# Substitutions in a nanobody against a phosphotransferase EIIB domain

A lone cysteine marks this site, at the end of a strand that runs through a serine-bearing loop into a helix. It belongs to the target, a phosphotransferase system EIIB component type 2/3 domain-containing protein from the Terrabacteria group.

Target sequence: MSKKTIIVACASSMITSTMAANKIREIAKTNGLPEPRILQLKFSEVAGALESNQIDFIVPTGKLQENVTKGIKVIPGTPFVTGVNEEKSESLVLEALKELD

Starting nanobody: EVQLVESGGGVVQPGGSLRLSCAASGFPLRDMINYWYRQAAGIERELIASILLNGKLRYVDSVKGRFTISRDNSENTMYLQMNSLRAEDTGLYYCAALLWSPESEDFYWGQGTLVTVSS

The two are predicted to dock like this:
């Protein structure tokens, strides 16, 4: 399986994106997958990063405008911050990490 | 204004215990995400424990089984119970809280309380 490149994005503080990034690294490690390359960004930086990087999926820790993501797969990262519905987002992240492309 | 004030730091021998407190004012801790961080000399602050909005507790591997984060909502105070302390646990311990919404993140830090583990 190839190493994935992921945007993990937050509104401002980098605190919530760090929580989500750590969880994603844990999911990869626990399942024997390559450690992903993670770009931790603010929402305002996402559009620029998509222009200059090959991104496999985006994990926002809040409300990220749909027009910013340019059709790239979005997996909710908010559950990793709130603790609500965390299992669903874990499953979606695991599926995306296993994806061939 | 949200304010966080830590207390309970001190000097303890290896294997000892300490309980840190973080009294909050200005907003209920139960409606925020609650954290403990620590900072050893020359290292960036490290998140070590958290209480999520649904009450779920999280710990980094280095403290699992030794540290317990908890909260008393009636006192608006969070705690860090530290057991089986080691020299590498020495550092400045900060409580923190995040008032989170889908659109914004308002983060508050305490001033820190020093924990020294030495013989």
């Amino acid at each position: 399986m190839s190493k994935k490149t992921i945007i993990v994005a937050c509104a401002s503080s980098m605190i919530t994106s760090t929580m989500a990034a750590n969880k994603i690294r844990e999911i990869a490690k626990t399942n024997g997958l390559p450690e992903p390359r993670i770009l931790q960004l603010k929402f305002s930086e996402v559009a620029g990063a998509l222009e200059s990087n090959q991104i496999d999926f985006i994990v926002p820790t809040g409300k990220l405008q749909e027009n910013v993501t340019k059709g790239i797969k979005v997996i909710p990262g908010t559950p990793f911050v709130t603790g609500v519905n965390e299992e669903k987002s874990e499953s979606l992240v695991l599926e995306a990490l296993k994806e061939l492309d | 204004e949200v304010q966080l004030v830590e207390s309970g730091g001190g000097v303890v021998q290896p294997g000892g215990s300490l309980r840190l407190s973080c009294a909050a004012s200005g907003f209920p801790l139960r409606d925020m995400i609650n954290y403990w961080y620590r900072q050893a000399a020359g290292i960036e602050r490290e998140l070590i424990a958290s209480i999520l909005l649904n009450g779920k507790l999280r710990y980094v591997d280095s403290v699992k089984g030794r540290f317990t984060i908890s909260r008393d909502n009636s006192e608006n105070t969070m705690y860090l119970q530290m057991n089986s302390l080691r020299a590498e646990d020495t550092g400045l311990y900060y409580c923190a809280a995040l008032l989170w919404s889908p659109e914004s993140e308002d983060f508050y830090w305490g001033q820190g309380t020093l924990v020294t583990v030495s013989s």

Every structure and outcome here is a prediction model's reading of the interface, with nothing measured at the bench. Numbering is sequential along each chain and follows no antibody scheme. Each mutant is made from, and compared with, the current lead, initially the starting nanobody.

## Glu105→Tyr

The binder's Glu105, in CDR3, rests against target Ala11 and hydrogen-bonds to Ser13 and Thr16. With tyrosine, predicted affinity decreases sharply. The complex can no longer be modelled reliably; an aromatic ring is probably a poor substitute for a carboxylate among these backbone and hydroxyl groups.

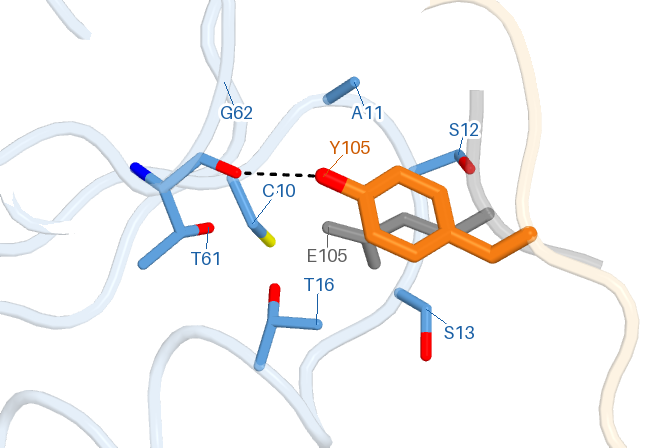
Glu105→Tyr, with the old side chain gray, the new one orange, and target residues including Cys10, Ser13 and Thr16 blue. Here and below, any dashes link polar atoms that lie close in one sampled model; a bond that most other predictions lack is treated as absent in the text.

## Asn54→Leu

In CDR2, Asn54 pairs its backbone with that of target Thr82 and hydrogen-bonds to the Gly83 backbone. The mutant is predicted to bind more weakly. Leucine touches target Val84 but makes neither bond, apparently an unfavorable trade.

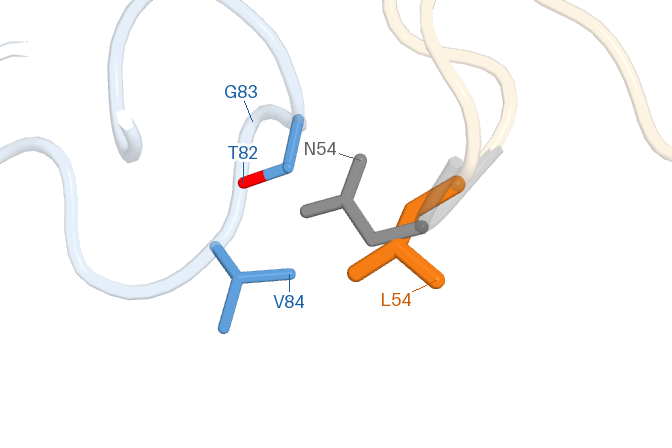
Asn54→Leu beside target Thr82, Gly83 and Val84.

## Arg58→Ile/Glu103→Val/Glu105→Leu

Arg58 of CDR2 forms a salt bridge with target Glu86 and bonds to the Phe80 backbone, though it lies near the like-charged Lys23. In CDR3, Glu103 grazes target Ala11 and Lys63, while Glu105 holds the serine loop. The modelled interaction gets much weaker. No dependable pose emerges, plausibly because hydrocarbon side chains cannot replace the polar bonds.

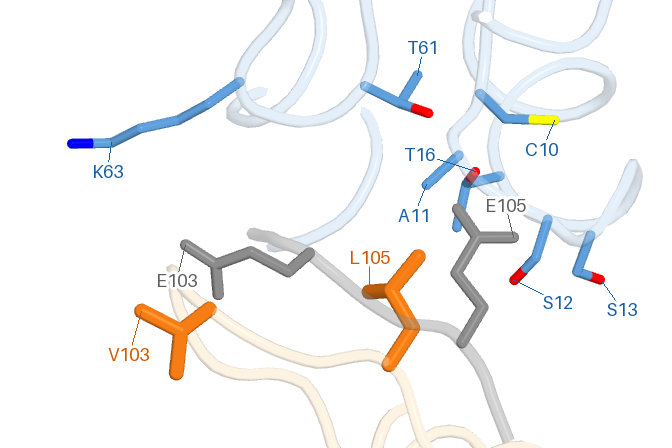
Glu105→Leu and Glu103→Val near target Ala11, Ser13 and Lys63.

## Arg58→Tyr/Trp100→Ser/Glu105→Leu

Trp100 of CDR3 lies against target Thr78, Val81 and Thr82 and bonds to the Thr61 backbone. Here it changes along with Arg58 and Glu105, the partners of target Glu86 and Ser13. This mutant is far inferior by the score. Its placement is uncertain, perhaps because three separate attachments go at once.

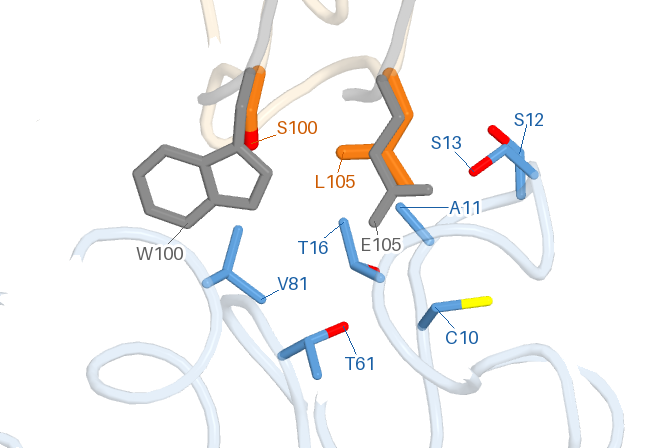
Glu105→Leu and Trp100→Ser laid onto the earlier design's pose, with target Ser13, Thr61 and Val81.

## Ile33→Leu/Leu52→Arg/Leu53→Ser

Ile33 of CDR1 touches target Val81. In CDR2, Leu52 covers target Thr82 and Gly83, and Leu53 meets Thr82 through packing and a backbone bond. Predicted affinity falls steeply. There is no trustworthy geometry to inspect, but this patch may prefer nonpolar neighbors.

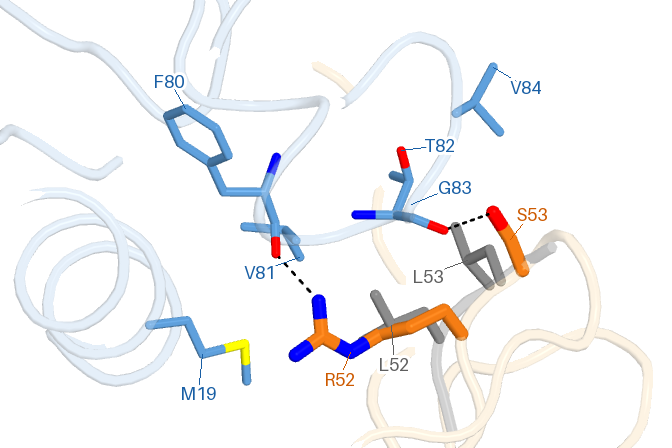
Leu52→Arg and Leu53→Ser around target Val81, Thr82 and Gly83.

## Asn54→Ser

Serine shortens the binder's Asn54, which bonds to the backbones of target Thr82 and Gly83. Predicted affinity increases, and this mutant becomes the current lead. Ser54 makes the same contacts, so they do not explain the gain; a smaller polar group may simply fit more easily.

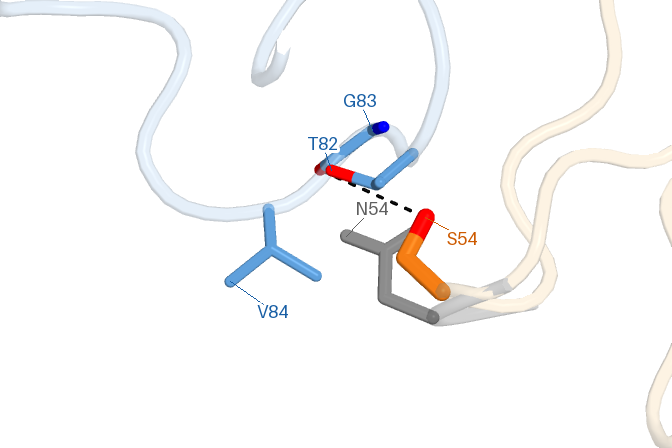
Asn54→Ser with target Thr82, Gly83 and Val84.

## Trp100→Glu/Pro102→Trp/Ser104→Phe

Within CDR3, Trp100 spans target Thr61 and Val81, Pro102 shares a backbone bond with target Lys63, and Ser104 brushes target Ala11. The mutant is predicted to bind far more weakly. It has no convincing pose. A charge in place of the indole, or added bulk further along the loop, could be responsible.

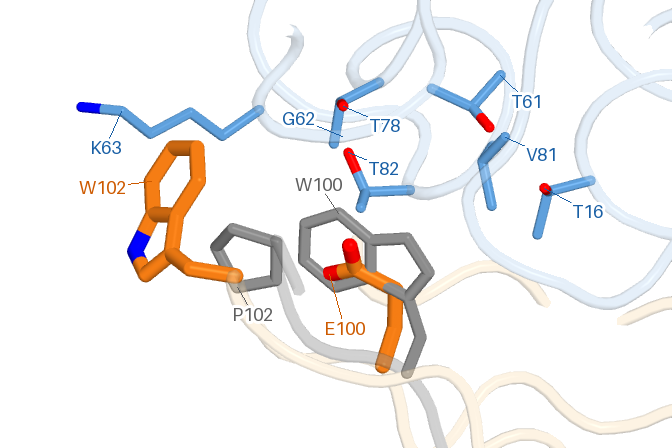
Trp100→Glu and Pro102→Trp near target Thr61, Lys63 and Val81.

## Lys56→His/Pro102→Trp/Glu105→Tyr

Lys56 of CDR2 forms a salt bridge with target Glu86, while Pro102 and Glu105 engage target Lys63 and the serine loop. The result is greatly inferior by the score, with no settled binding mode. Glu105→Tyr was already damaging alone, so little can be inferred about its companions.

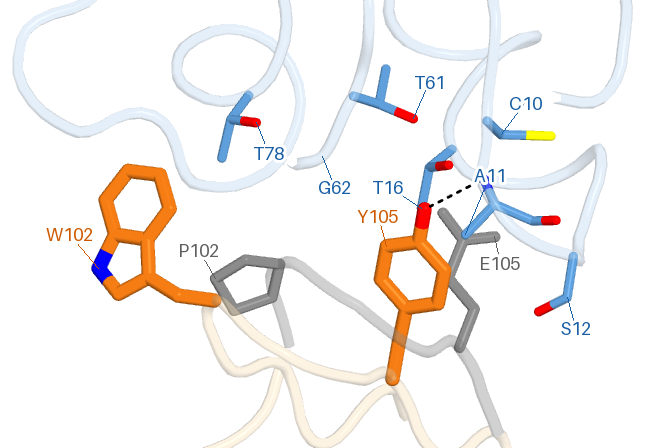
Glu105→Tyr and Pro102→Trp with target Cys10, Thr16 and Thr61.

## Arg30→Ser

Arg30, in CDR1, makes no persistent contact with the target. Predicted affinity is essentially unchanged, and the current lead keeps arginine. Serine finds no steady partner either, as expected for a position outside the interface.

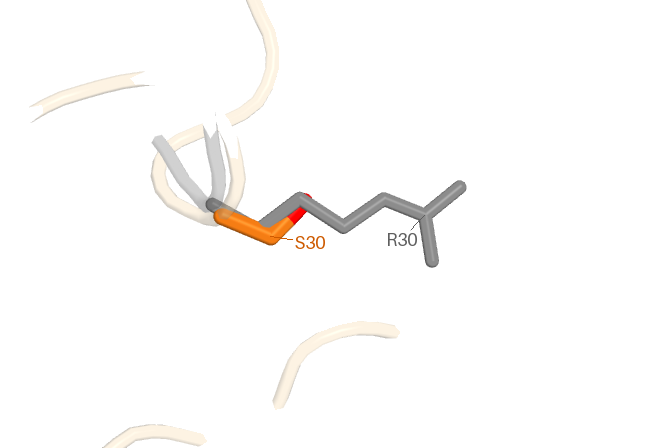
Arg30→Ser, with no target residue near enough to draw.

## Glu105→Val

A short, branched hydrocarbon replaces the binder carboxylate that bonds to target Ser13 and Thr16. The modelled interaction weakens greatly. Val105 only leans on Ser13, and the bonds from binder Trp100 to target Thr61 and from binder Pro102 to target Lys63 also disappear. The glutamate seems to position much of CDR3.

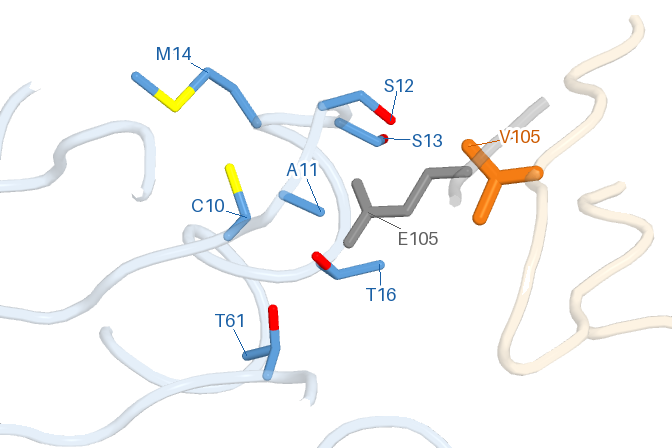
Glu105→Val beside target Cys10, Ser13 and Thr16.

## Leu52→His/Leu53→Ser/Glu105→Asp

The two binder leucines against target Thr82 become polar, and the acid facing target Ser13 loses a methylene. Predicted affinity drops heavily, and the pose is unresolved. Aspartate may be too short, but the CDR2 substitutions could equally explain the loss.

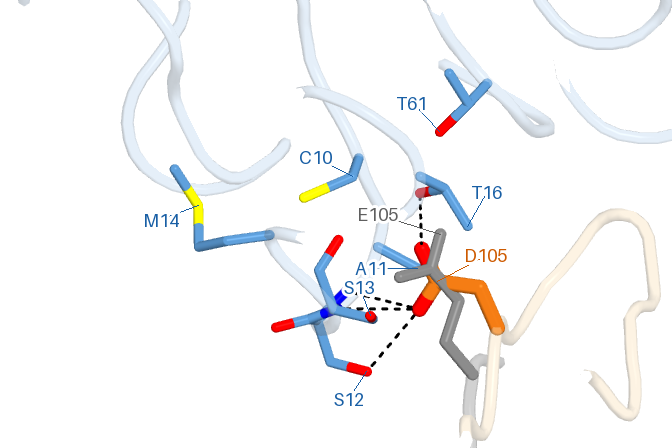
Glu105→Asp near target Ser12, Ser13 and Thr16.

## Arg58→Tyr/Glu105→Pro/Phe107→Leu

Phe107 of CDR3 rests on target Ile15; Arg58 and Glu105 reach target Glu86 and the serine loop. This combination is predicted to bind much more weakly. Leu107 still meets Ile15, but Tyr58 and Pro105 merely skim target Asn22 and Ser13, respectively, and CDR3 loses its bonds to target Thr61 and Lys63. New contacts, binder Tyr37 on target Ile15 and a salt bridge from binder Asp61 to target Lys29, evidently do not compensate.

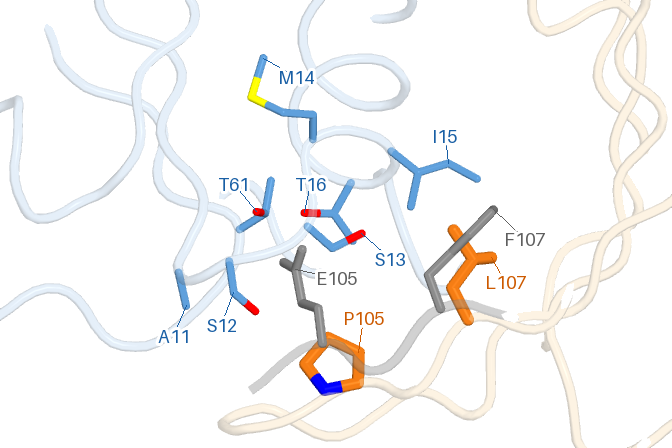
Glu105→Pro and Phe107→Leu with target Ser13, Ile15 and Thr16.

## Tyr35→Asn/Leu53→Asp/Leu98→Phe

Tyr35 of CDR1 lies on the target helix at Ile15 and Met19. Leu53 adjoins target Thr82, and Leu98 of CDR3 just reaches target Thr16. By the score, the mutant is far inferior. It cannot be placed with confidence; lost nonpolar packing is one plausible cause.

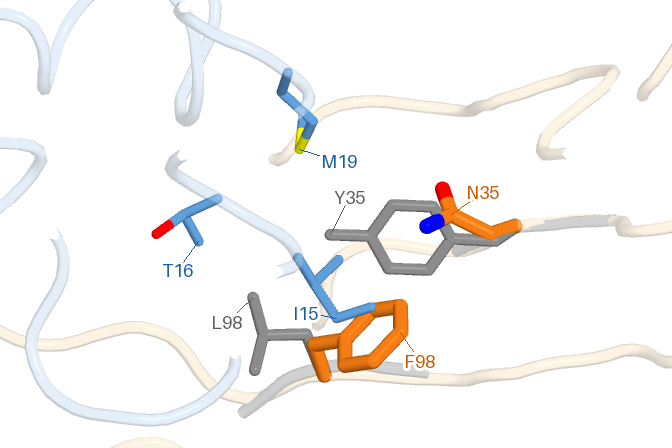
Tyr35→Asn and Leu98→Phe overlaid on the earlier design's pose, with target Ile15, Thr16 and Met19.

## Ser54→Gly

Glycine removes the side chain of binder Ser54, which bonds to target Thr82 and Gly83. A large decrease in predicted affinity follows. Gly54 makes neither bond and only grazes target Thr82 and Val84, while binder Lys56 loses its packing against target Glu86. Taken with leucine, this suggests that the position needs a hydrogen-bonding side chain, and glycine may also loosen the turn.

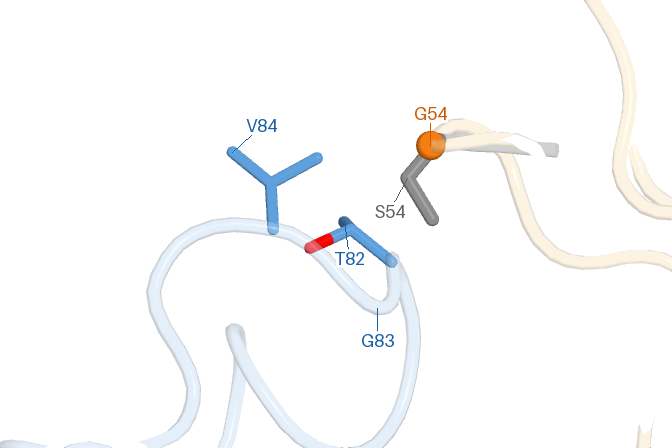
Ser54→Gly beside target Thr82, Gly83 and Val84.

## Glu105→Pro

Proline alone now replaces binder Glu105, the partner of target Ser13 and Thr16. The modelled interaction becomes far weaker. Pro105 scarcely reaches target Ser12, CDR3 loses its bonds to target Thr61 and Lys63, and binder Lys56 no longer nestles against target Glu86. The resemblance to valine points to the missing carboxylate more than to proline's rigidity.

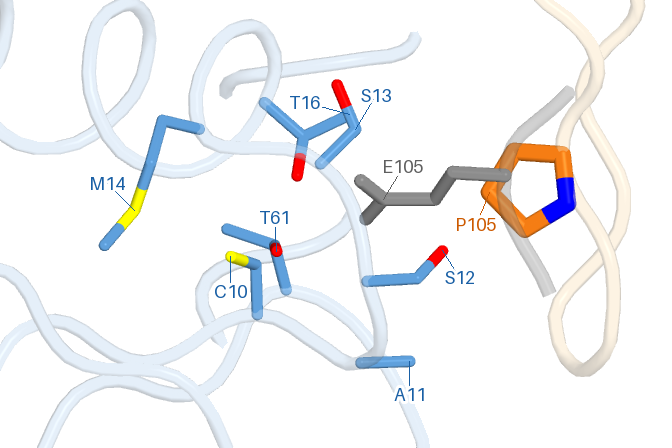
Glu105→Pro near target Ser12, Ser13 and Thr16.

## Leu98→Val

The binder's Leu98 has only a glancing contact with target Thr16. Shortening it decreases predicted affinity. Val98 touches target Ile15 just as lightly, so the contacts offer little explanation; leucine might help support the shape of CDR3.

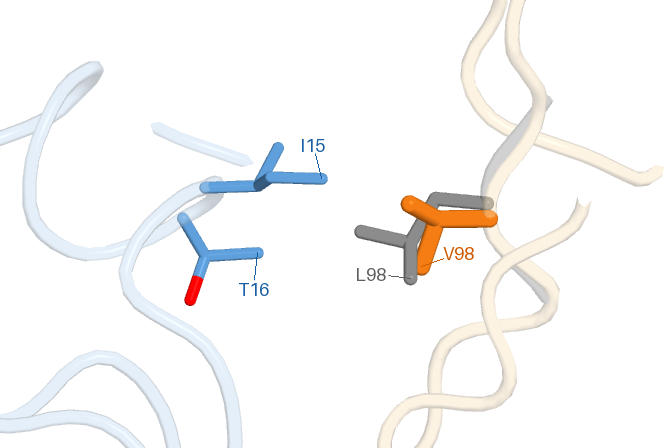
Leu98→Val with target Ile15 and Thr16.

## Arg30→Ser/Asp31→Tyr/Phe107→Val

Arg30 and Asp31 of CDR1 have no regular target partners, while Phe107 sits on target Ile15. The mutant is predicted to bind more tightly and becomes the current lead, carrying all three substitutions alongside Ser54. Val107 retains the Ile15 contact, and Ser30 and Tyr31 remain unengaged. Framework Asp61 gains a salt bridge to target Lys29, while binder Lys56 loses packing against target Glu86. Arg30→Ser was neutral alone, but the gain cannot be assigned to any one substitution.

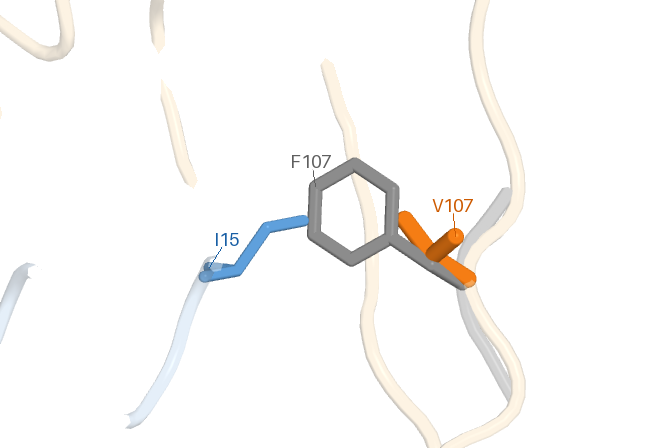
Phe107→Val beside target Ile15.

## Trp100→Tyr

Another aromatic replaces binder Trp100, which bonds to the target's Thr61 backbone and covers Thr78, Val81 and Thr82. The modelled interaction is about as strong as before, and the current lead retains tryptophan. Tyr100 preserves those contacts, touches target Thr16 and adds a bond to Thr78, although binder Glu105 loses a backbone bond to target Ser12. Either ring, with its hydrogen-bond donor, appears adequate.

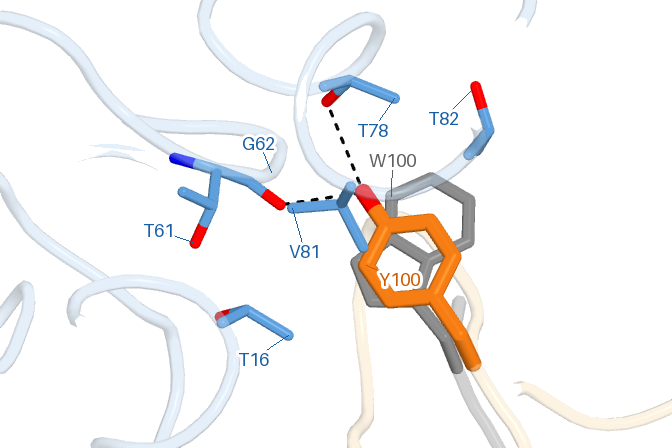
Trp100→Tyr among target Thr16, Thr61, Thr78 and Val81.

## Tyr35→Trp

This substitution enlarges the CDR1 ring lying on target Ile15 and Met19. Predicted affinity decreases substantially. Trp35 still touches both, and binder Tyr37 now reaches Ile15, but binder Asp61 loses target Lys29 and binder Trp100 loses target Val81. The larger ring probably shifts how the nanobody sits.

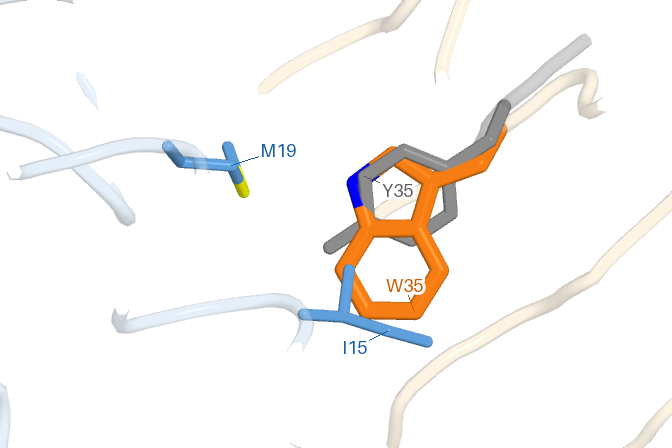
Tyr35→Trp against target Ile15 and Met19.

## Arg30→Ser/Asp31→Tyr/Asn54→Ser/Phe107→Val

The best design overall carries these four substitutions. It is far superior to the starting nanobody by the score, and its interface is predicted with confidence.

Final sequence: EVQLVESGGGVVQPGGSLRLSCAASGFPLSYMINYWYRQAAGIERELIASILLSGKLRYVDSVKGRFTISRDNSENTMYLQMNSLRAEDTGLYYCAALLWSPESEDVYWGQGTLVTVSS

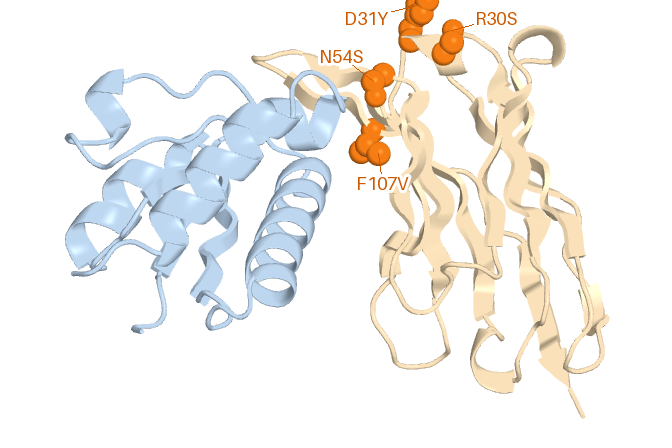
The whole final complex, with the target pale blue, the binder pale orange and side chains that differ from the start as orange spheres.

Most clearly, the predictions favor glutamate at binder position 105, hydrogen-bonded to target Ser13 and Thr16 just beyond Cys10. They also favor tryptophan or tyrosine at 100, linking the target's Thr61 backbone to the surface around Val81, and a small polar residue at 54, with serine the best of those tried. Against target Ile15, tyrosine suits binder position 35 and valine suffices at 107; nearby, leucine is preferred to valine at 98.

The binder's Ile33, Leu52 and Leu53 supply nonpolar packing around target Val81 and Thr82, and its Pro102 bonds to the backbone of target Lys63. Binder Lys56 and Arg58 pair with target Glu86, and binder Asp61 with target Lys29. These look worth keeping, though none was changed alone. The predictions argue against tyrosine, valine or proline at 105, leucine or glycine at 54, tryptophan at 35, and replacing several contact residues at once.